Shaping a nanobody against a pyridoxamine 5'-phosphate oxidase N-terminal domain-containing protein

The target sequence: MPITNSDFGQALDRIGQGKHVSLTTFRKSGRPVSTPVGSLVHDGTLYALTAPDTGKVKRIRNNPQITIAPCAMNGTVPPGAPTATGTARLLDETSTAQVQDLMERRFCMYRLVRLVDRVLHRERPLIAIAITG

The starting nanobody: QVQLVETGGGLVQPGGSLRLSCTASGFTFSDYLMHWVRQAPGKGLEWLSSIDKSGTTTSYADSVKGRFTISRDNAKNTLYLQMNSLQPDDTAVYFCARDNLDEPFLPFDYWGQGTQVTVSS

Structure prediction before any mutation:
């Protein structure tokens, strides 16, 4: 059964309560690779930010189908955790900046990261990932 | 395999000093920016200080500026925090943390176990 927008939204209520999800992306072979990402749910969409030169970004370009589950900061997924399958979209620079501003407003830890980057004059290239059902 | 181990905590009277150390293993220490953060009982994490790869550029939270000094010795794979003029509000578990360049919401990808600092009369 395909997941509808309302079904995916209900899955996000269970999965998106924390600050992190385990994002599963797939190699061309179909082999899954799971990585923890910081995430934020806004208007039924789960957003993540990551560096553009990571393997997860390359895998999403090849296959936008993904799976999410709640996880700890170190990537550990609790036994029996809910999962959801969705589609990942890599956002452009303007949309990525909007996601960064949203994250900064909602998470004091991200404000700290932005402050530290600014004080240390560190450029951090990022790309936003939008995940929907 | 990546390990960060903090030492040097303890009980100290107000106005006292402590020097914390953080020994790193399992990665190339000199390739990473490093941070000190703390967590007081029942409080969230508070960033204190950061230092660049070479040790020449440092930054501090307003709450510790002028009292705390971050430094590193890349030859010994060790990060330091010199804490002077300690006050009861400085009581917390202190962690060193490795910077995470790839994941902004996971700003520190490896943390030590922490070392307790208690400032009490």

The site combines a hydrophobic helical stretch of the target (Met109 to Leu120), a loop bearing Arg122 and Arg124, a largely nonpolar patch around Gly38, Met103 and Phe107, and a polar edge from Thr50 to Lys56. The binder engages it mainly through its CDR3 loop. Numbering is sequential along each chain, not by an antibody scheme.

Every structure and effect here comes from computation, with nothing measured in a laboratory. Each variant is compared with the working design, the best up to that point.

Should we expect N100L+D102S+F108N to leave binding intact, or alter it? Leave it about intact, by prediction, so the starting design stays. The binder shifts, and its Leu100 reaches target Val113, but Ser102 loses the backbone hydrogen bond to target Ala51. Position 108 makes little contact either way. Gains and losses may cancel.

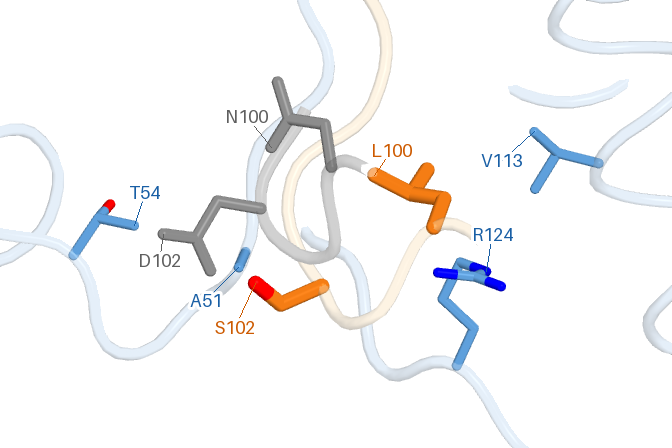
D102S and N100L, with old side chains gray, new ones orange, and target Ala51, Thr54, Val113 and Arg124 blue. Here and below, any dashes link polar atoms that lie close in one sampled model; only those that persist from model to model count as bonds in the text.

What is the expected effect of D102K on binding? It is expected to enhance it, and is carried forward. Lysine keeps the backbone bond to target Ala51 and the contact with Thr54, and adds a salt bridge to target Asp53. Replacing a negative charge with a positive one beside that acid probably explains the gain.

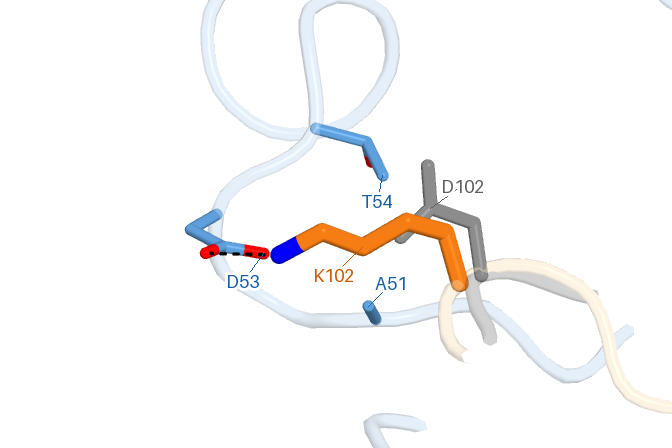
D102K beside target Ala51, Asp53 and Thr54.

Does L101Y make a better binder, a worse one, or an equivalent? A better one, as modelled, and it joins the working design. Leucine lies against target Arg122 and Arg124, whereas tyrosine here retains only the backbone hydrogen bond to Arg124. These contacts do not explain the improvement.

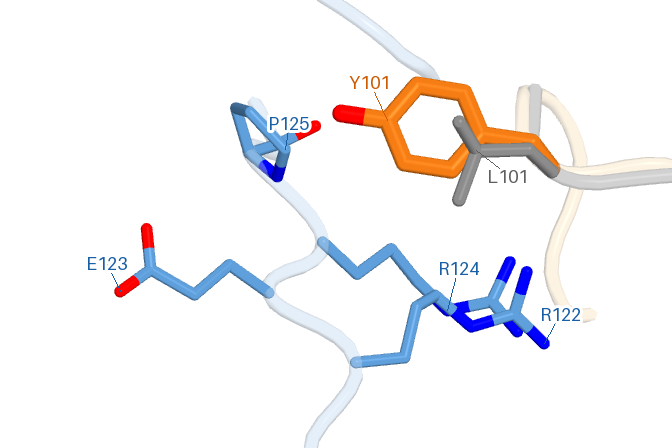
L101Y with target Arg122, Glu123, Arg124 and Pro125.

Will P107G leave binding as it is? No, predicted binding worsens, and proline stays. Proline rests on target Met109, which glycine hardly reaches, and binder Phe105 loses its backbone bond to target His20. Those losses, and perhaps a floppier loop, seem to outweigh new contacts elsewhere.

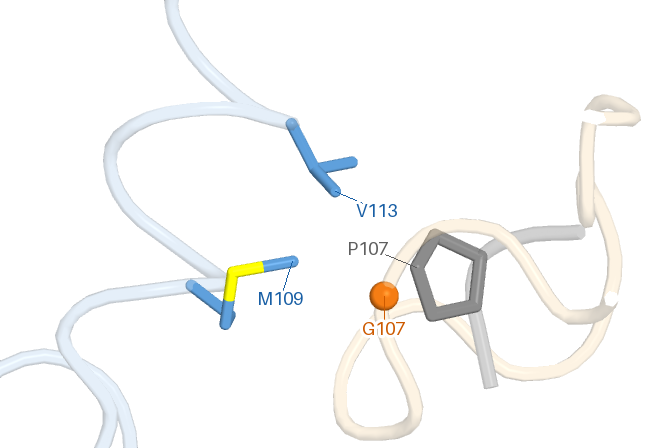
P107G near target Met109 and Val113.

What should E103Y do to binding? It is expected to diminish it, and is dropped. Glutamate makes a hydrogen bond to target Thr50 and a salt bridge to target Lys56. Tyrosine, bulky and uncharged, makes neither, and the binder shifts. The acid likely anchors CDR3 to the polar edge.

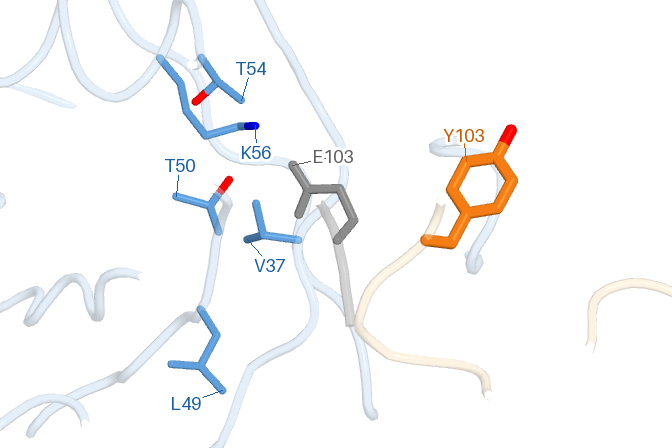
E103Y with target Thr50, Thr54 and Lys56.

How does F105Q compare: better, worse, or equivalent? Worse, by prediction, so it is set aside. The phenylalanine ring sits among target Gly38, Met103, Phe107, Met109 and Tyr110. Glutamine keeps Gly38 and hydrogen-bonds to the backbone of target Leu49, apparently poor compensation for the lost nonpolar packing.

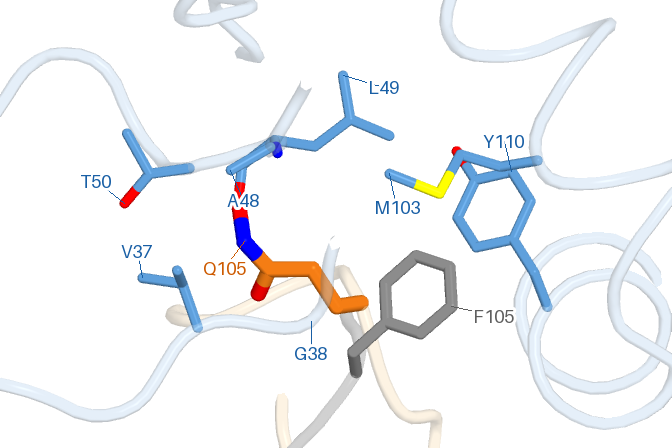
F105Q among target Gly38, Leu49, Met103 and Tyr110.

Should we expect K102R+F105V+P107G to preserve binding, or alter it? Alter it, much for the better in the prediction, and all three enter the working design. Arg102 lies along target Asp53 and forms a salt bridge that the preceding design's lysine no longer shows. Val105 keeps most of the ring's nonpolar partners and adds target Leu49, while Gly107 makes little contact. Binder Leu45 now meets target Met109. No single change can take the credit, and since P107G alone is unfavorable, its effect either depends on its neighbors or is outweighed.

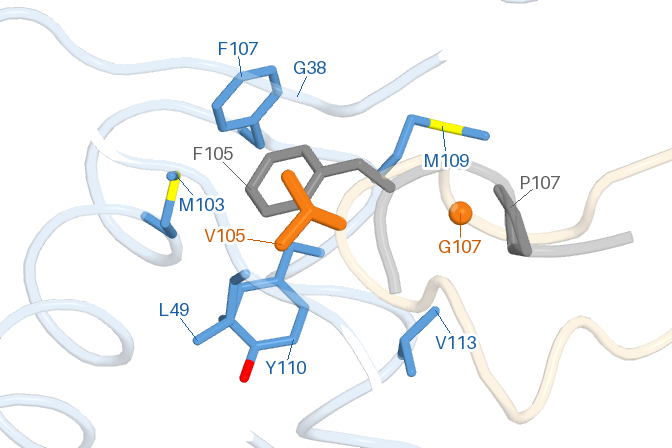
F105V and P107G with target Leu49, Met103, Phe107, Met109 and Tyr110.

In short, what does F108M do to binding? It is predicted to weaken it, so phenylalanine remains. The ring covers target Leu112 and Val113, while methionine moves to target Met109, which binder Leu45 gives up. A broad, rigid side chain may suit this helical surface better.

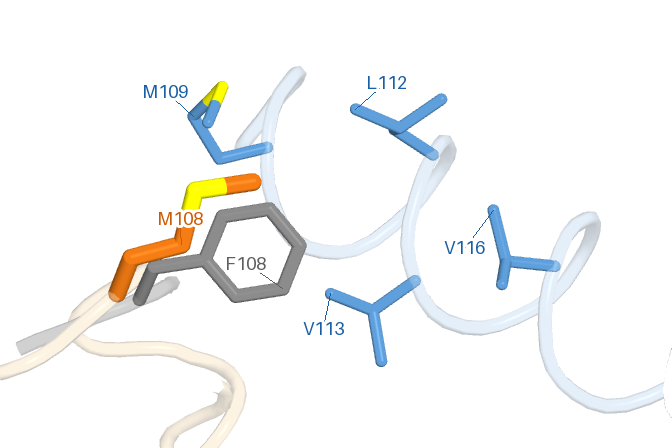
F108M beside target Met109, Leu112, Val113 and Val116.

Is the P104V variant a better, worse, or equivalent binder? Far worse, as computed, and it is discarded. Proline nestles against target Tyr110, Arg124 and Leu126, but valine only grazes Arg124. Binder Arg102 also loses its backbone bond to target Ala51, suggesting that proline's constrained backbone positions its neighbors.

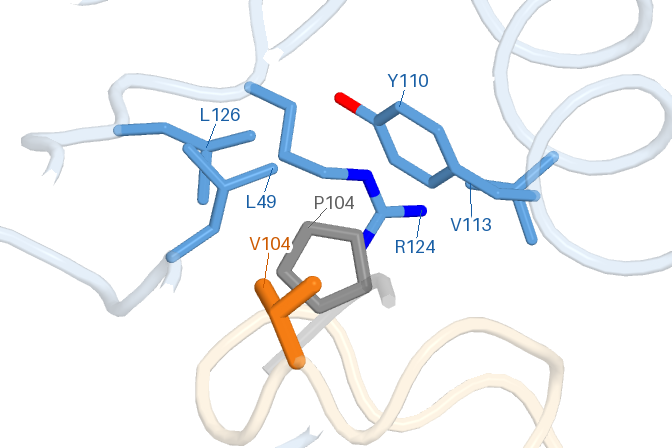
P104V with target Tyr110, Arg124 and Leu126.

Would D99Q leave binding intact, or move it? Predicted binding moves sharply for the worse, and aspartate stays. Neutral glutamine touches target Val113 but gives up the salt bridge to target Arg122. That arginine now has binder Lys53 close by, so repulsion may compound the lost attraction.

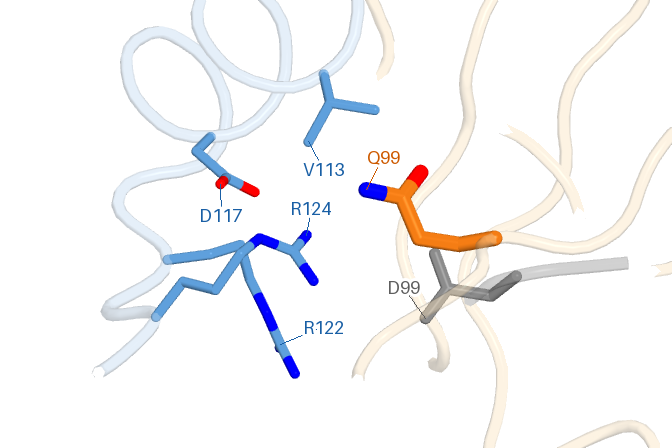
D99Q near target Val113, Asp117, Arg122 and Arg124.

What effect should we expect from L33T+S50F+V105I? Much weaker predicted binding, so none is kept. Position 33 trades packing on target Leu120 for a hydrogen bond to target Arg122. Phe50 extends from target Leu120 to Val116 and Val119, and Ile105 keeps valine's partners. The contacts offer no clear cause for so large a drop, and no one change can be blamed.

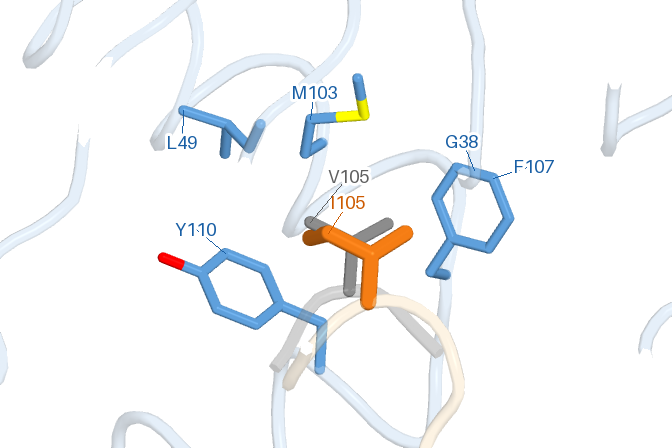
V105I among target Gly38, Leu49, Met103, Phe107 and Tyr110.

How would you judge N100W: better, worse, or equivalent? Far worse in the prediction, and asparagine is retained. Its backbone hydrogen bond to target Arg124 disappears with tryptophan, and binder Tyr101 loses its hold on target Arg122 and Glu123. The large ring probably dislodges this stretch of CDR3, since the earlier variant with the smaller Leu100 keeps that backbone bond.

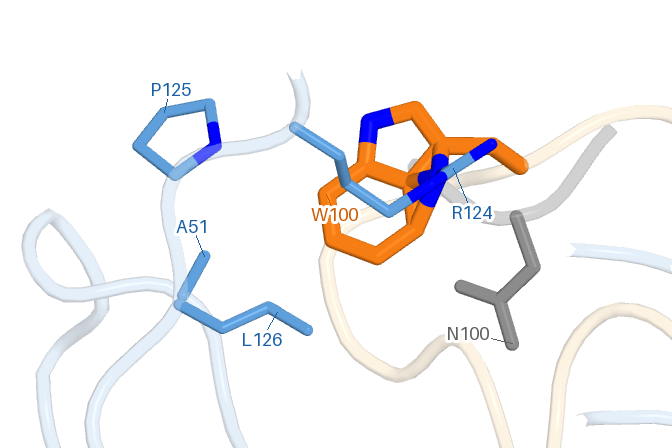
N100W beside target Ala51, Arg124, Pro125 and Leu126.

Does S59D+Y101R+R102Y leave binding alone, or alter it? Modelled binding becomes far worse, and the working design stands. Asp59 gains contact with target Val119, but Arg101 loses tyrosine's packing and hydrogen bonds along target Arg122 to Arg124, and Tyr102 cannot form the salt bridge to target Asp53. Positive charge leaves an acidic neighborhood for a basic one, a plausible cause, though the changes are not tested separately.

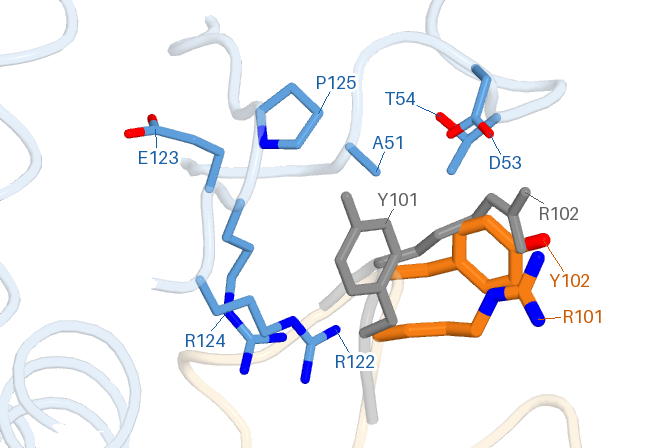
Y101R and R102Y with target Asp53, Arg122, Glu123 and Arg124.

What is G107W expected to do to binding? Diminish it greatly, by prediction, so glycine stays. Tryptophan reaches target Leu112, Val113 and Val116, where glycine contributes almost nothing. Yet binder Phe108 loses target Val113, and binder Leu33 loses target Leu120. The added bulk may displace packing that already works.

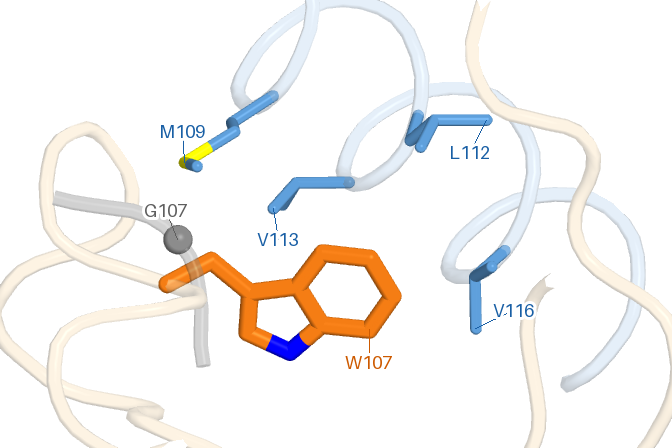
G107W against target Met109, Leu112, Val113 and Val116.

Is the binder better, worse, or equivalent with S50T? About equivalent, as predicted, and serine is kept. Both small hydroxyl side chains touch target Leu120. Binder Leu33 loses its own contact with that leucine, at no evident cost.

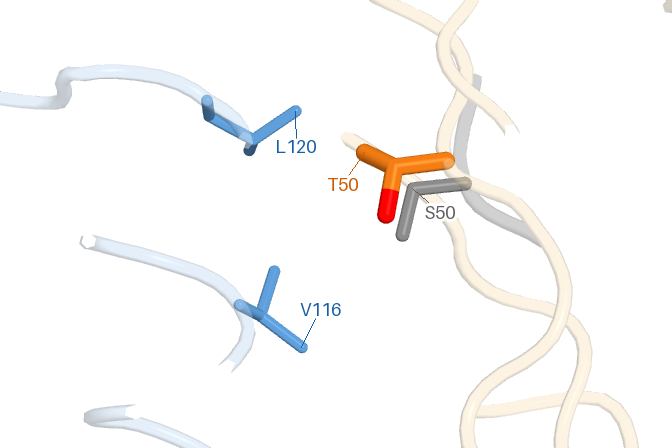
S50T near target Val116 and Leu120.

The best design overall carries L101Y+D102R+F105V+P107G. It is predicted to bind far better than the start, with a confidently modelled interface.

Its sequence: QVQLVETGGGLVQPGGSLRLSCTASGFTFSDYLMHWVRQAPGKGLEWLSSIDKSGTTTSYADSVKGRFTISRDNAKNTLYLQMNSLQPDDTAVYFCARDNYREPVLGFDYWGQGTQVTVSS

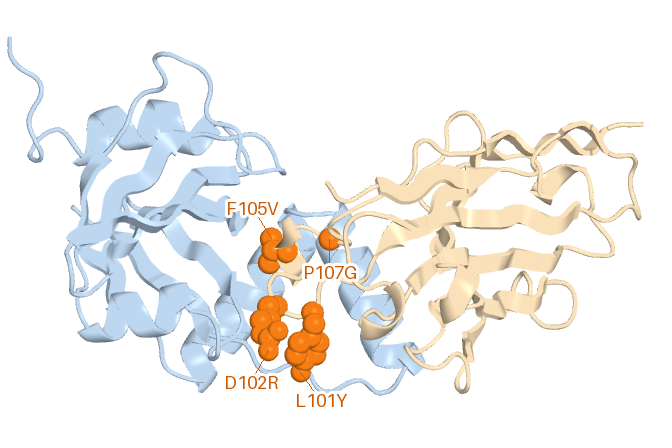
The final complex, with the target pale blue, the binder pale orange, and side chains that differ from the start as orange spheres.

So what does this target want from a binder? The predictions favor a CDR3 with matched charges: Asp99 for target Arg122, Glu103 for target Lys56, and a positive residue at 102 for target Asp53. They favor Asn100 and Tyr101 along the target's Arg124 loop, and proline at 104.

For the nonpolar surfaces, they favor a hydrophobic side chain at binder position 105, valine in the best combination, and Phe108 against target Leu112 and Val113. Binder Leu106 meets target Pro36 and Val37, while binder Leu33, Leu45, Trp47, Ser50 and Trp111 line the helical stretch. They disfavor removing the charge pairs, replacing Pro104 with valine, putting polar glutamine at 105, or forcing tryptophan into 100 or 107. Glycine at 107 is supported only in company with Arg102 and Val105.